Biochemist: How does a binder cover a patch of leucine, valine and alanine while accommodating the charged side chains around it? That is the problem on this ribosomal protein eL8/eL30/eS12/Gadd45 domain-containing protein from Aminobacterium.

The target sequence is: MIEQELFSVLGLARRAGLLIIGVDEINKKLKKNKEGLLVLLASDASSSVKRSVTAKMAEGQSILINIPLTCGEVSRAIGTTSTQIVALSRRSGLGEKIQALLAEGGNMLE

The starting minibinder, of 78 residues, is: SAREILDAAAAFLRGEPVELAKVIYEFVLMLERPSVNFEDADEIARTLREIAKGDLSDEDRALYRVALELYEERRAAQ

Backbone model:
């Protein structure tokens, strides 16, 4: 299932030190990441978190995707208590894998 | 499958254009299964160690370290 693979990929990315976690850290990286971030928003993330990152992404190469994992599931996958949003490099191999998994699932949102 | 993982790792060693992150990810999935065939896992780990002697991007090296740590933990529990 796509959810199970996504759960595993997020856990791997976290353990490898490749995840940017939380809105504040993501916004810092959005300012200077010229190659773009893949920003992943939990299915039940707050609209205020979504607006915050969207405001900073307007002219960059970064994309935002809602993923089919709740905040609880994301938090469990990466070993945190309350995480609504994560990011990683769009050009990383795991970033490309995540994009491919979501494309196979049918519905991608920017 | 284990054979596909090993074939891809060997192709990377030969200099073929293989996405190493995908190979490592698939090896991690194999290691997370309830049952692991250690004849296969040992050979994949050996091949990845040979790959790691060369140049790897920072991201691929980080993935490599996570995979080898998991492999060692699973092997020790055998």
């Amino acid at each position: 299932m796509i959810e199970q693979e996504l759960f595993s990929v997020l856990g791997l990315a976290r353990r490898a030190g490749l995840l940017i976690i939380g809105v504040d850290e993501i916004n810092k990286k959005l300012k200077k990441n010229k190659e773009g971030l893949l920003v992943l928003l939990a299915s039940d993330a707050s609209s205020s978190v979504k607006r915050s990152v969207t405001a900073k992404m307007a002219e960059g190469q970064s994309i935002l995707i809602n993923i089919p994992l709740t905040c609880g599931e994301v938090s469990r996958a990466i070993g945190t208590t309350s995480t609504q949003i994560v990011a990683l490099s769009r050009r990383s191999g795991l970033g490309e894998k995540i994009q491919a998994l979501l494309a196979e699932g049918g519905n991608m949102l920017e | 499958s284990a054979r596909e993982i090993l074939d891809a790792a060997a192709a990377f060693l030969r200099g073929e254009p293989v996405e190493l992150a995908k190979v490592i990810y698939e090896f991690v999935l194999m290691l997370e299964r309830p049952s692991v065939n250690f004849e296969d896992a040992d050979e994949i780990a050996r091949t990845l160690r040979e790959i790691a002697k060369g140049d790897l991007s920072d991201e691929d090296r980080a993935l490599y370290r996570v995979a080898l740590e998991l492999y060692e933990e699973r092997r020790a529990a055998q």

Structural biologist: The structures and outcomes here are all model predictions, so experiments might show different effects on binding.

Biochemist: What happens on changing the binder's alanine 62 to tryptophan?

Structural biologist: Ala62, in helix 4, rests against the target's Ala16. The mutant is far inferior by the score to the parent sequence, meaning the best design so far. No reliable binding mode is predicted, probably because the indole has no room.

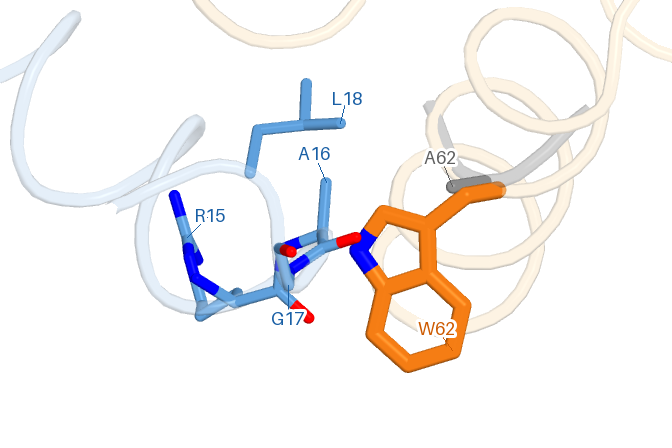
Alanine 62 to tryptophan, overlaid on the parent pose near target Arg15, Ala16 and Leu18, with the old side chain gray, the new orange and the target's residues blue. The close-ups each come from a single predicted structure, whose polar contacts are dashed; only those that persist from model to model count as bonds in the text.

Biochemist: And alanine 21 to glutamine?

Structural biologist: Ala21, in helix 2, touches the target's Gly93. By the score, this mutant is inferior. Glutamine hydrogen-bonds to the backbone of target Gly93 and Leu94, but binder Tyr25 loses its bond to the backbone of target Glu5. Fitting the longer side chain may shift the helix.

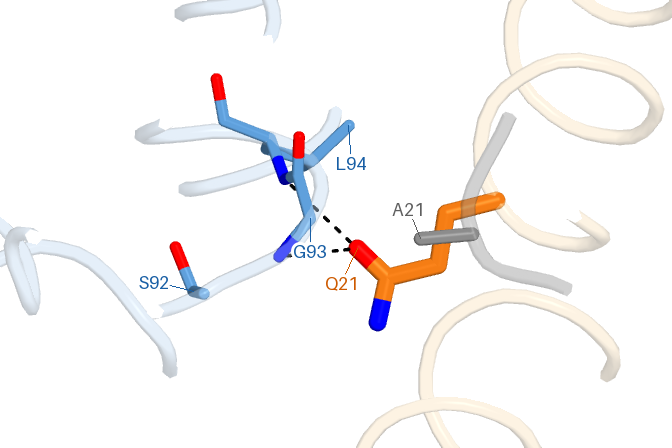
Alanine 21 to glutamine, beside target Ser92, Gly93 and Leu94.

Biochemist: What about alanine 62 to valine?

Structural biologist: This replaces the methyl facing target Ala16, and the result is far inferior by the score. The complex cannot be modelled with confidence, suggesting that even a small branched residue crowds this spot.

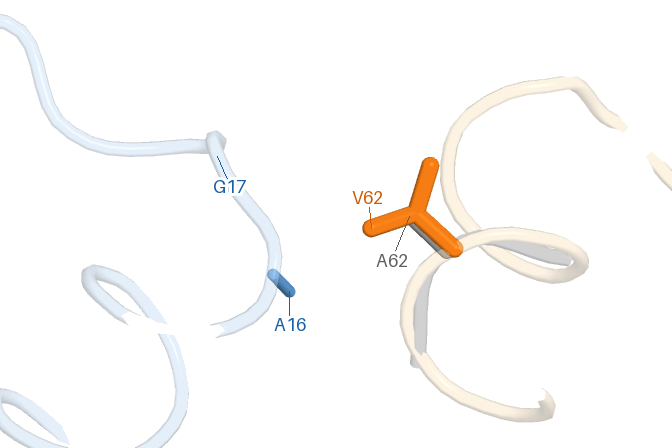
Alanine 62 to valine, overlaid on the parent pose near target Ala16 and Gly17.

Biochemist: How does tyrosine 25 to phenylalanine fare?

Structural biologist: Tyr25, in helix 2, lies against target Val9, Leu12 and Lys97 and bonds to the Glu5 backbone. The mutant is far superior by the score and becomes the parent sequence. Phenylalanine keeps that packing and adds target Glu5 and Ser8, while binder Leu29 also reaches Glu5. The hydroxyl may cost more in desolvation and fit than its bond repays.

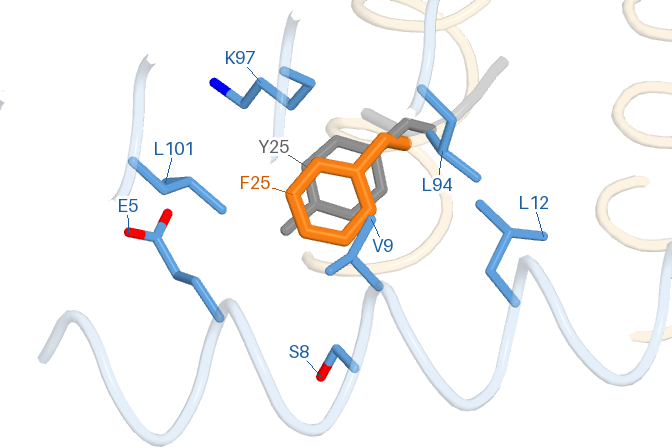
Tyrosine 25 to phenylalanine, among target Glu5, Ser8, Val9, Leu12 and Lys97.

Biochemist: And glutamate 59 to alanine?

Structural biologist: From helix 4, Glu59 contacts target Leu18 and Ser92, hydrogen-bonding to Ser92 and the backbone of Gly93 and Leu94. Alanine proves far inferior by the score. It only grazes Leu18, and a new salt bridge from binder Glu32 to target Arg15 apparently cannot replace the lost bonds.

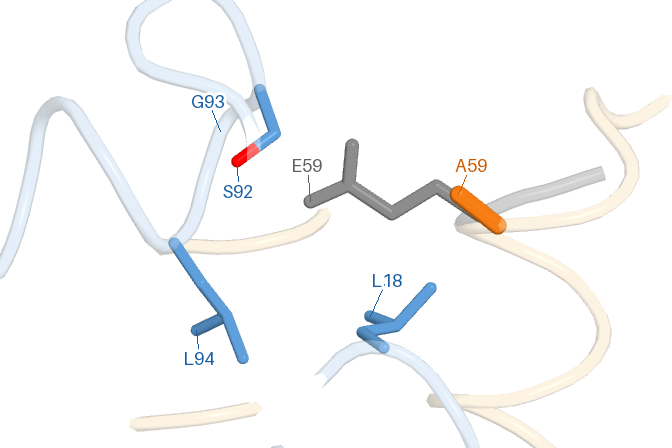
Glutamate 59 to alanine, near target Leu18, Ser92, Gly93 and Leu94.

Biochemist: What does phenylalanine 25 to tryptophan do?

Structural biologist: Phe25 touches target Glu5, Ser8, Val9, Leu12 and Lys97. The score rates this mutant far inferior. Tryptophan keeps Val9 and Lys97 but trades the others for target Leu94 and Leu101, so the larger ring probably cannot occupy the same seat.

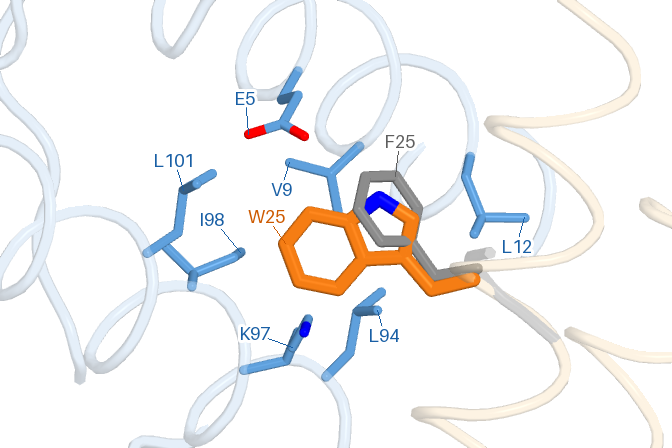
Phenylalanine 25 to tryptophan, among target Val9, Leu12, Leu94, Lys97 and Leu101.

Biochemist: And valine 66 to aspartate?

Structural biologist: Val66, in helix 4, covers target Leu12, Arg15 and Ala16. The mutant is far inferior by the score, with no dependable docking. Burying a carboxylate against nonpolar atoms is likely costly, even near an arginine.

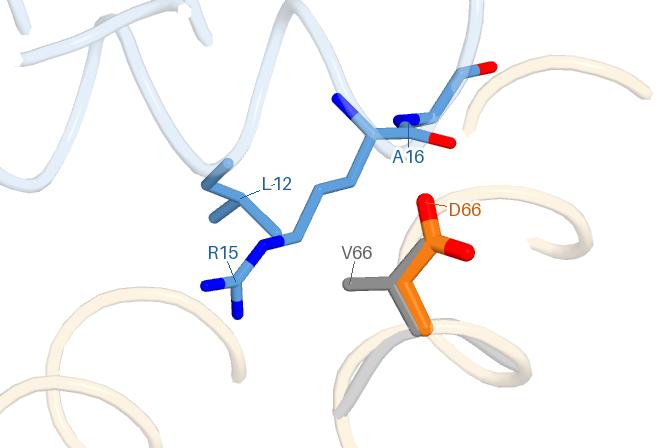
Valine 66 to aspartate, overlaid on the parent pose near target Leu12, Arg15 and Ala16.

Biochemist: What about valine 66 to leucine?

Structural biologist: The valine meets those same three residues, and leucine too is far inferior by the score. The binder's placement becomes uncertain. Since leucine is also hydrophobic, size or shape is the likely problem.

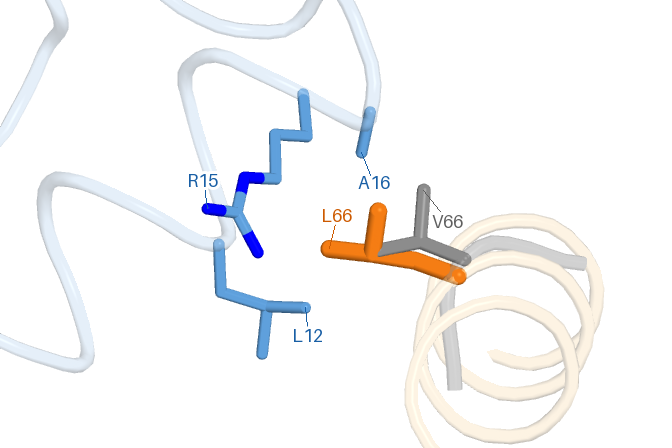
Valine 66 to leucine, beside target Leu12, Arg15 and Ala16.

Biochemist: And leucine 63 to valine?

Structural biologist: Leu63, in helix 4, contacts target Leu12, Ala16 and Leu18. This mutant is superior by the score and becomes the parent sequence. Valine touches target Leu12 and Leu94, and its shorter side chain may let the helix settle more comfortably.

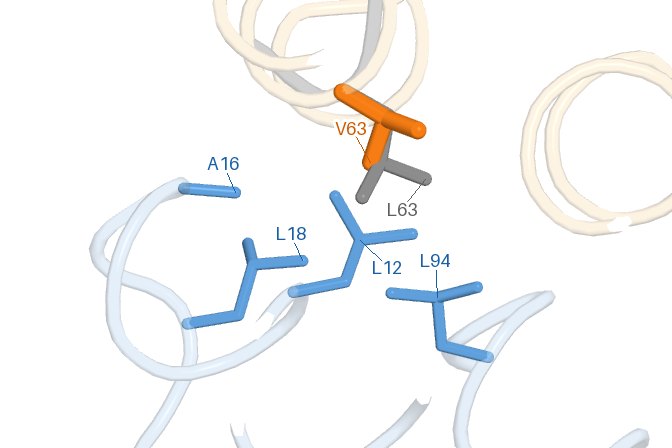
Leucine 63 to valine, among target Leu12, Ala16, Leu18 and Leu94.

Biochemist: How about valine 66 to arginine?

Structural biologist: Val66 still sits on target Leu12, Arg15 and Ala16. Arginine comes out far inferior by the score, and no convincing complex emerges. It plausibly crowds the site and repels Arg15.

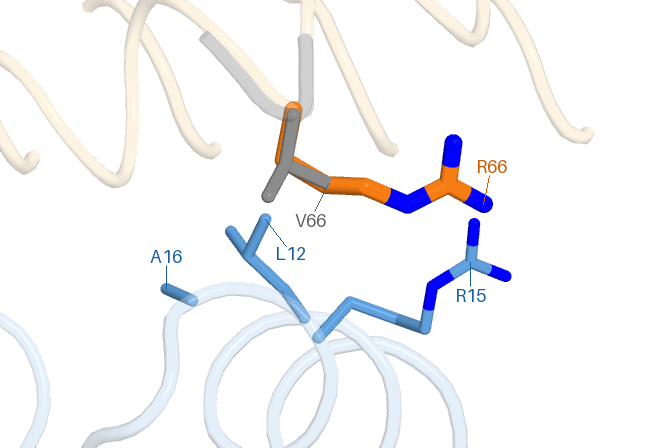
Valine 66 to arginine, beside target Leu12, Arg15 and Ala16.

Biochemist: What follows from glutamate 19 to asparagine?

Structural biologist: Glu19, in a binder loop, touches target Gly93 and lies near the similarly charged Glu96. By the score the mutant is superior, so the mutation joins the parent sequence. Asparagine hydrogen-bonds to the Gly93 backbone, though relief of charge repulsion may be enough to explain the gain.

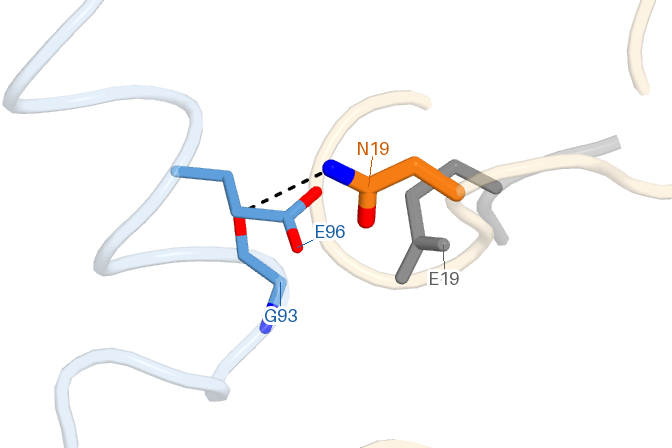
Glutamate 19 to asparagine, near target Gly93 and Glu96.

Biochemist: And phenylalanine 25 to glycine?

Structural biologist: The ring spans target Glu5, Ser8, Val9, Leu12 and Lys97. The mutant is about level by the score, and Phe25 stays. Glycine only brushes target Leu12 and Leu94, and binder Val63 loses Leu94. However, binder Asn19, Glu26 and Leu29 gain contacts with target Glu96, Lys97 and Val9, respectively, which may compensate.

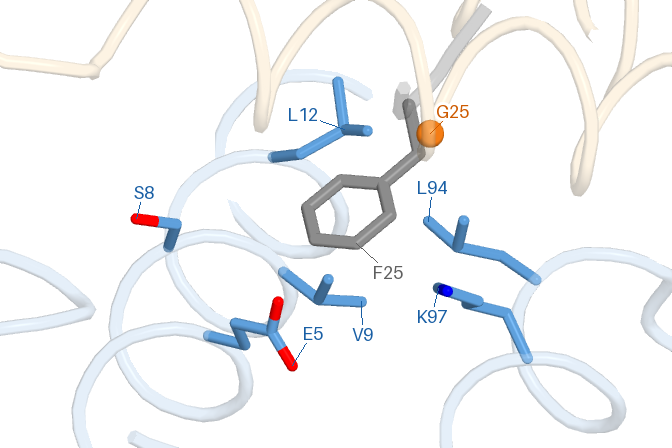
Phenylalanine 25 to glycine, among target Glu5, Val9, Leu12, Leu94 and Lys97.

Biochemist: What about arginine 33 to glutamine?

Structural biologist: Arg33 lies in a binder loop without lasting target contact. The score is essentially unchanged, and arginine stays. Glutamine finds no stable partner either, which probably explains the indifference.

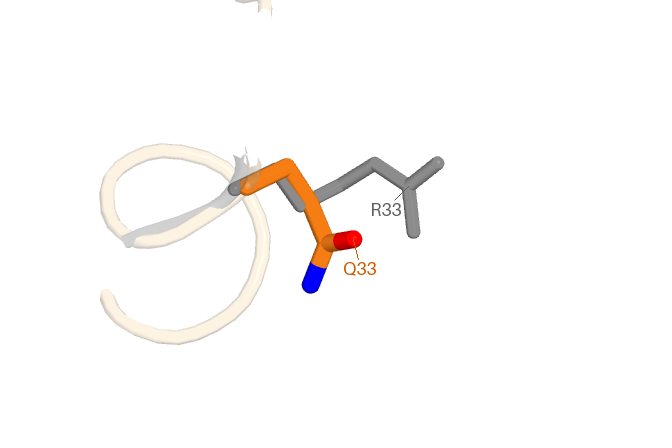
Arginine 33 to glutamine, with no target residue close enough to draw.

Biochemist: And valine 66 to aspartate in the current parent sequence?

Structural biologist: Valine's partners remain target Leu12, Arg15 and Ala16. Again the mutant is far inferior by the score and lacks a trustworthy bound structure. The mutations at binder positions 19 and 63 seem to make charge no more welcome here.

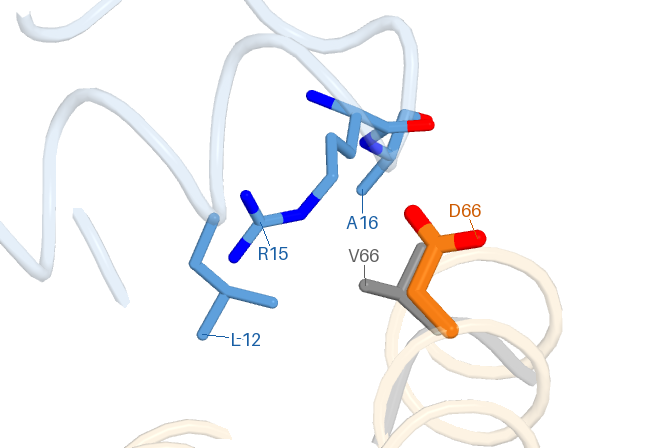
Valine 66 to aspartate, overlaid on the parent pose beside target Leu12, Arg15 and Ala16.

Biochemist: What happens with phenylalanine 25 to tyrosine?

Structural biologist: Phe25 lies across target Glu5, Ser8, Val9, Leu12 and Lys97. Restoring the hydroxyl gives a mutant far inferior by the score. The bond to the Glu5 backbone returns, but binder Glu59 loses its bonds to target Gly93 and Leu94. Accommodating the hydroxyl may pull the binder out of position.

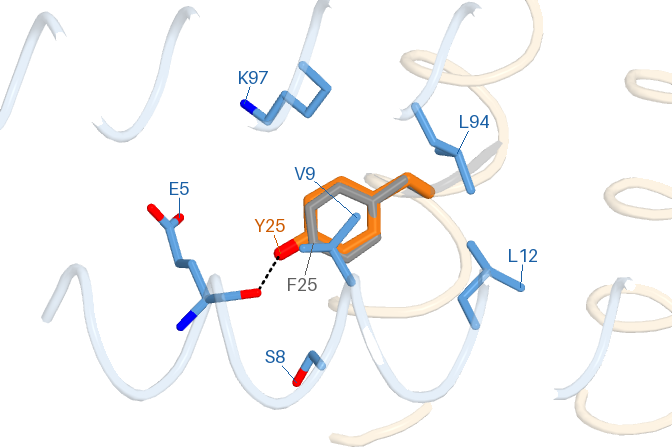
Phenylalanine 25 to tyrosine, among target Glu5, Ser8, Val9, Leu12 and Lys97.

Biochemist: And glutamate 26 to arginine?

Structural biologist: Glu26, in helix 2, forms a salt bridge with target Lys97. Mutant and parent are comparable by the score, so glutamate stays. Arginine makes no persistent contact, suggesting that the bridge adds little to predicted binding.

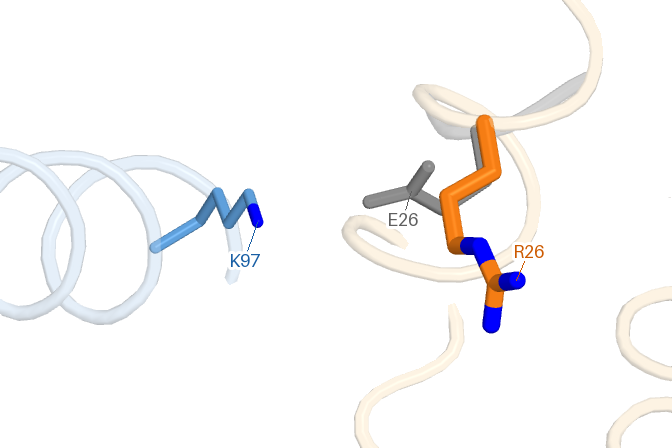
Glutamate 26 to arginine, near target Lys97.

Biochemist: How does valine 63 to methionine fare?

Structural biologist: Val63 rests on target Leu12 and Leu94. Methionine is far inferior by the score. It keeps both and adds target Leu18, but binder Glu59 loses its bond to target Gly93. The extra length may disturb that neighboring anchor.

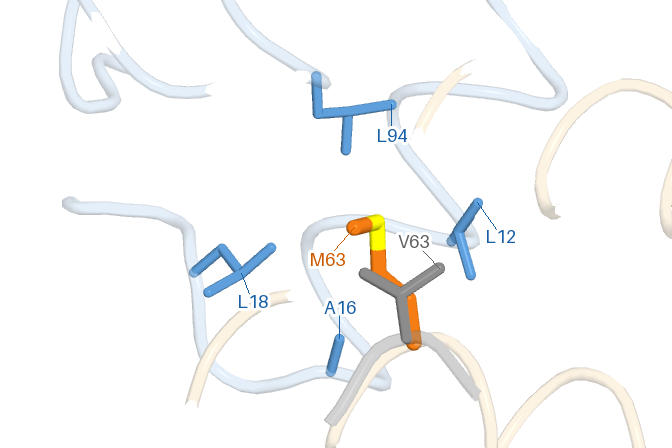
Valine 63 to methionine, among target Leu12, Ala16, Leu18 and Leu94.

Biochemist: And asparagine 19 to threonine?

Structural biologist: Asn19 touches target Gly93 and bonds to its backbone. The score hardly moves, and asparagine stays. Threonine keeps the contact without the bond, while binder Glu59 gains one to target Ser92. Being uncharged seems to matter more here than that particular bond.

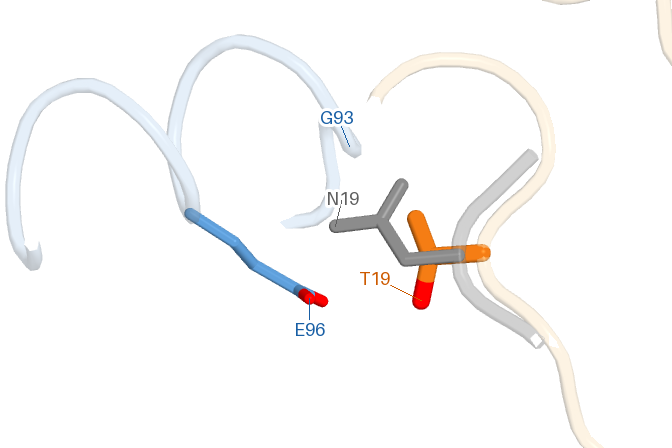
Asparagine 19 to threonine, near target Gly93 and Glu96.

Biochemist: Which design is best overall?

Structural biologist: The one combining tyrosine 25 to phenylalanine, leucine 63 to valine and glutamate 19 to asparagine. It is far superior to the start by the score, and its interface is predicted with confidence.

Its sequence is: SAREILDAAAAFLRGEPVNLAKVIFEFVLMLERPSVNFEDADEIARTLREIAKGDLSDEDRAVYRVALELYEERRAAQ

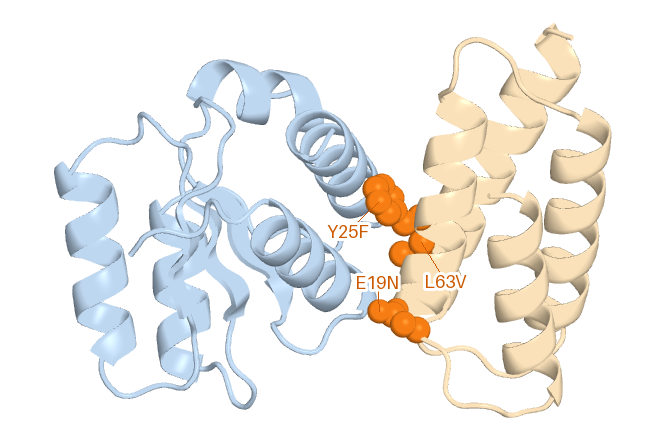
The whole final complex, with the target pale blue, the binder pale orange and side chains differing from the start as orange spheres.

Biochemist: So what does this target want from a binder?

Structural biologist: The predictions favor compact nonpolar residues on helix 4, with Ala62, Val63 and Val66 covering the target around Leu12 and Ala16. Beside them, binder Glu59 should reach the backbone of target Gly93 and Leu94.

On helix 2, they favor a small Ala21, and Phe25 over tyrosine or tryptophan, although glycine is tolerated there. Binder Val28, Leu29 and Glu32 also contact the target, but no mutant tests them. Position 19 does better neutral and polar, while positions 26 and 33 appear permissive.

The things to avoid are extra bulk at binder positions 21, 62, 63 and 66, charge at 66, and an acid near target Glu96. An added hydrogen bond or contact is no guarantee of better predicted binding, especially when it disturbs Glu59.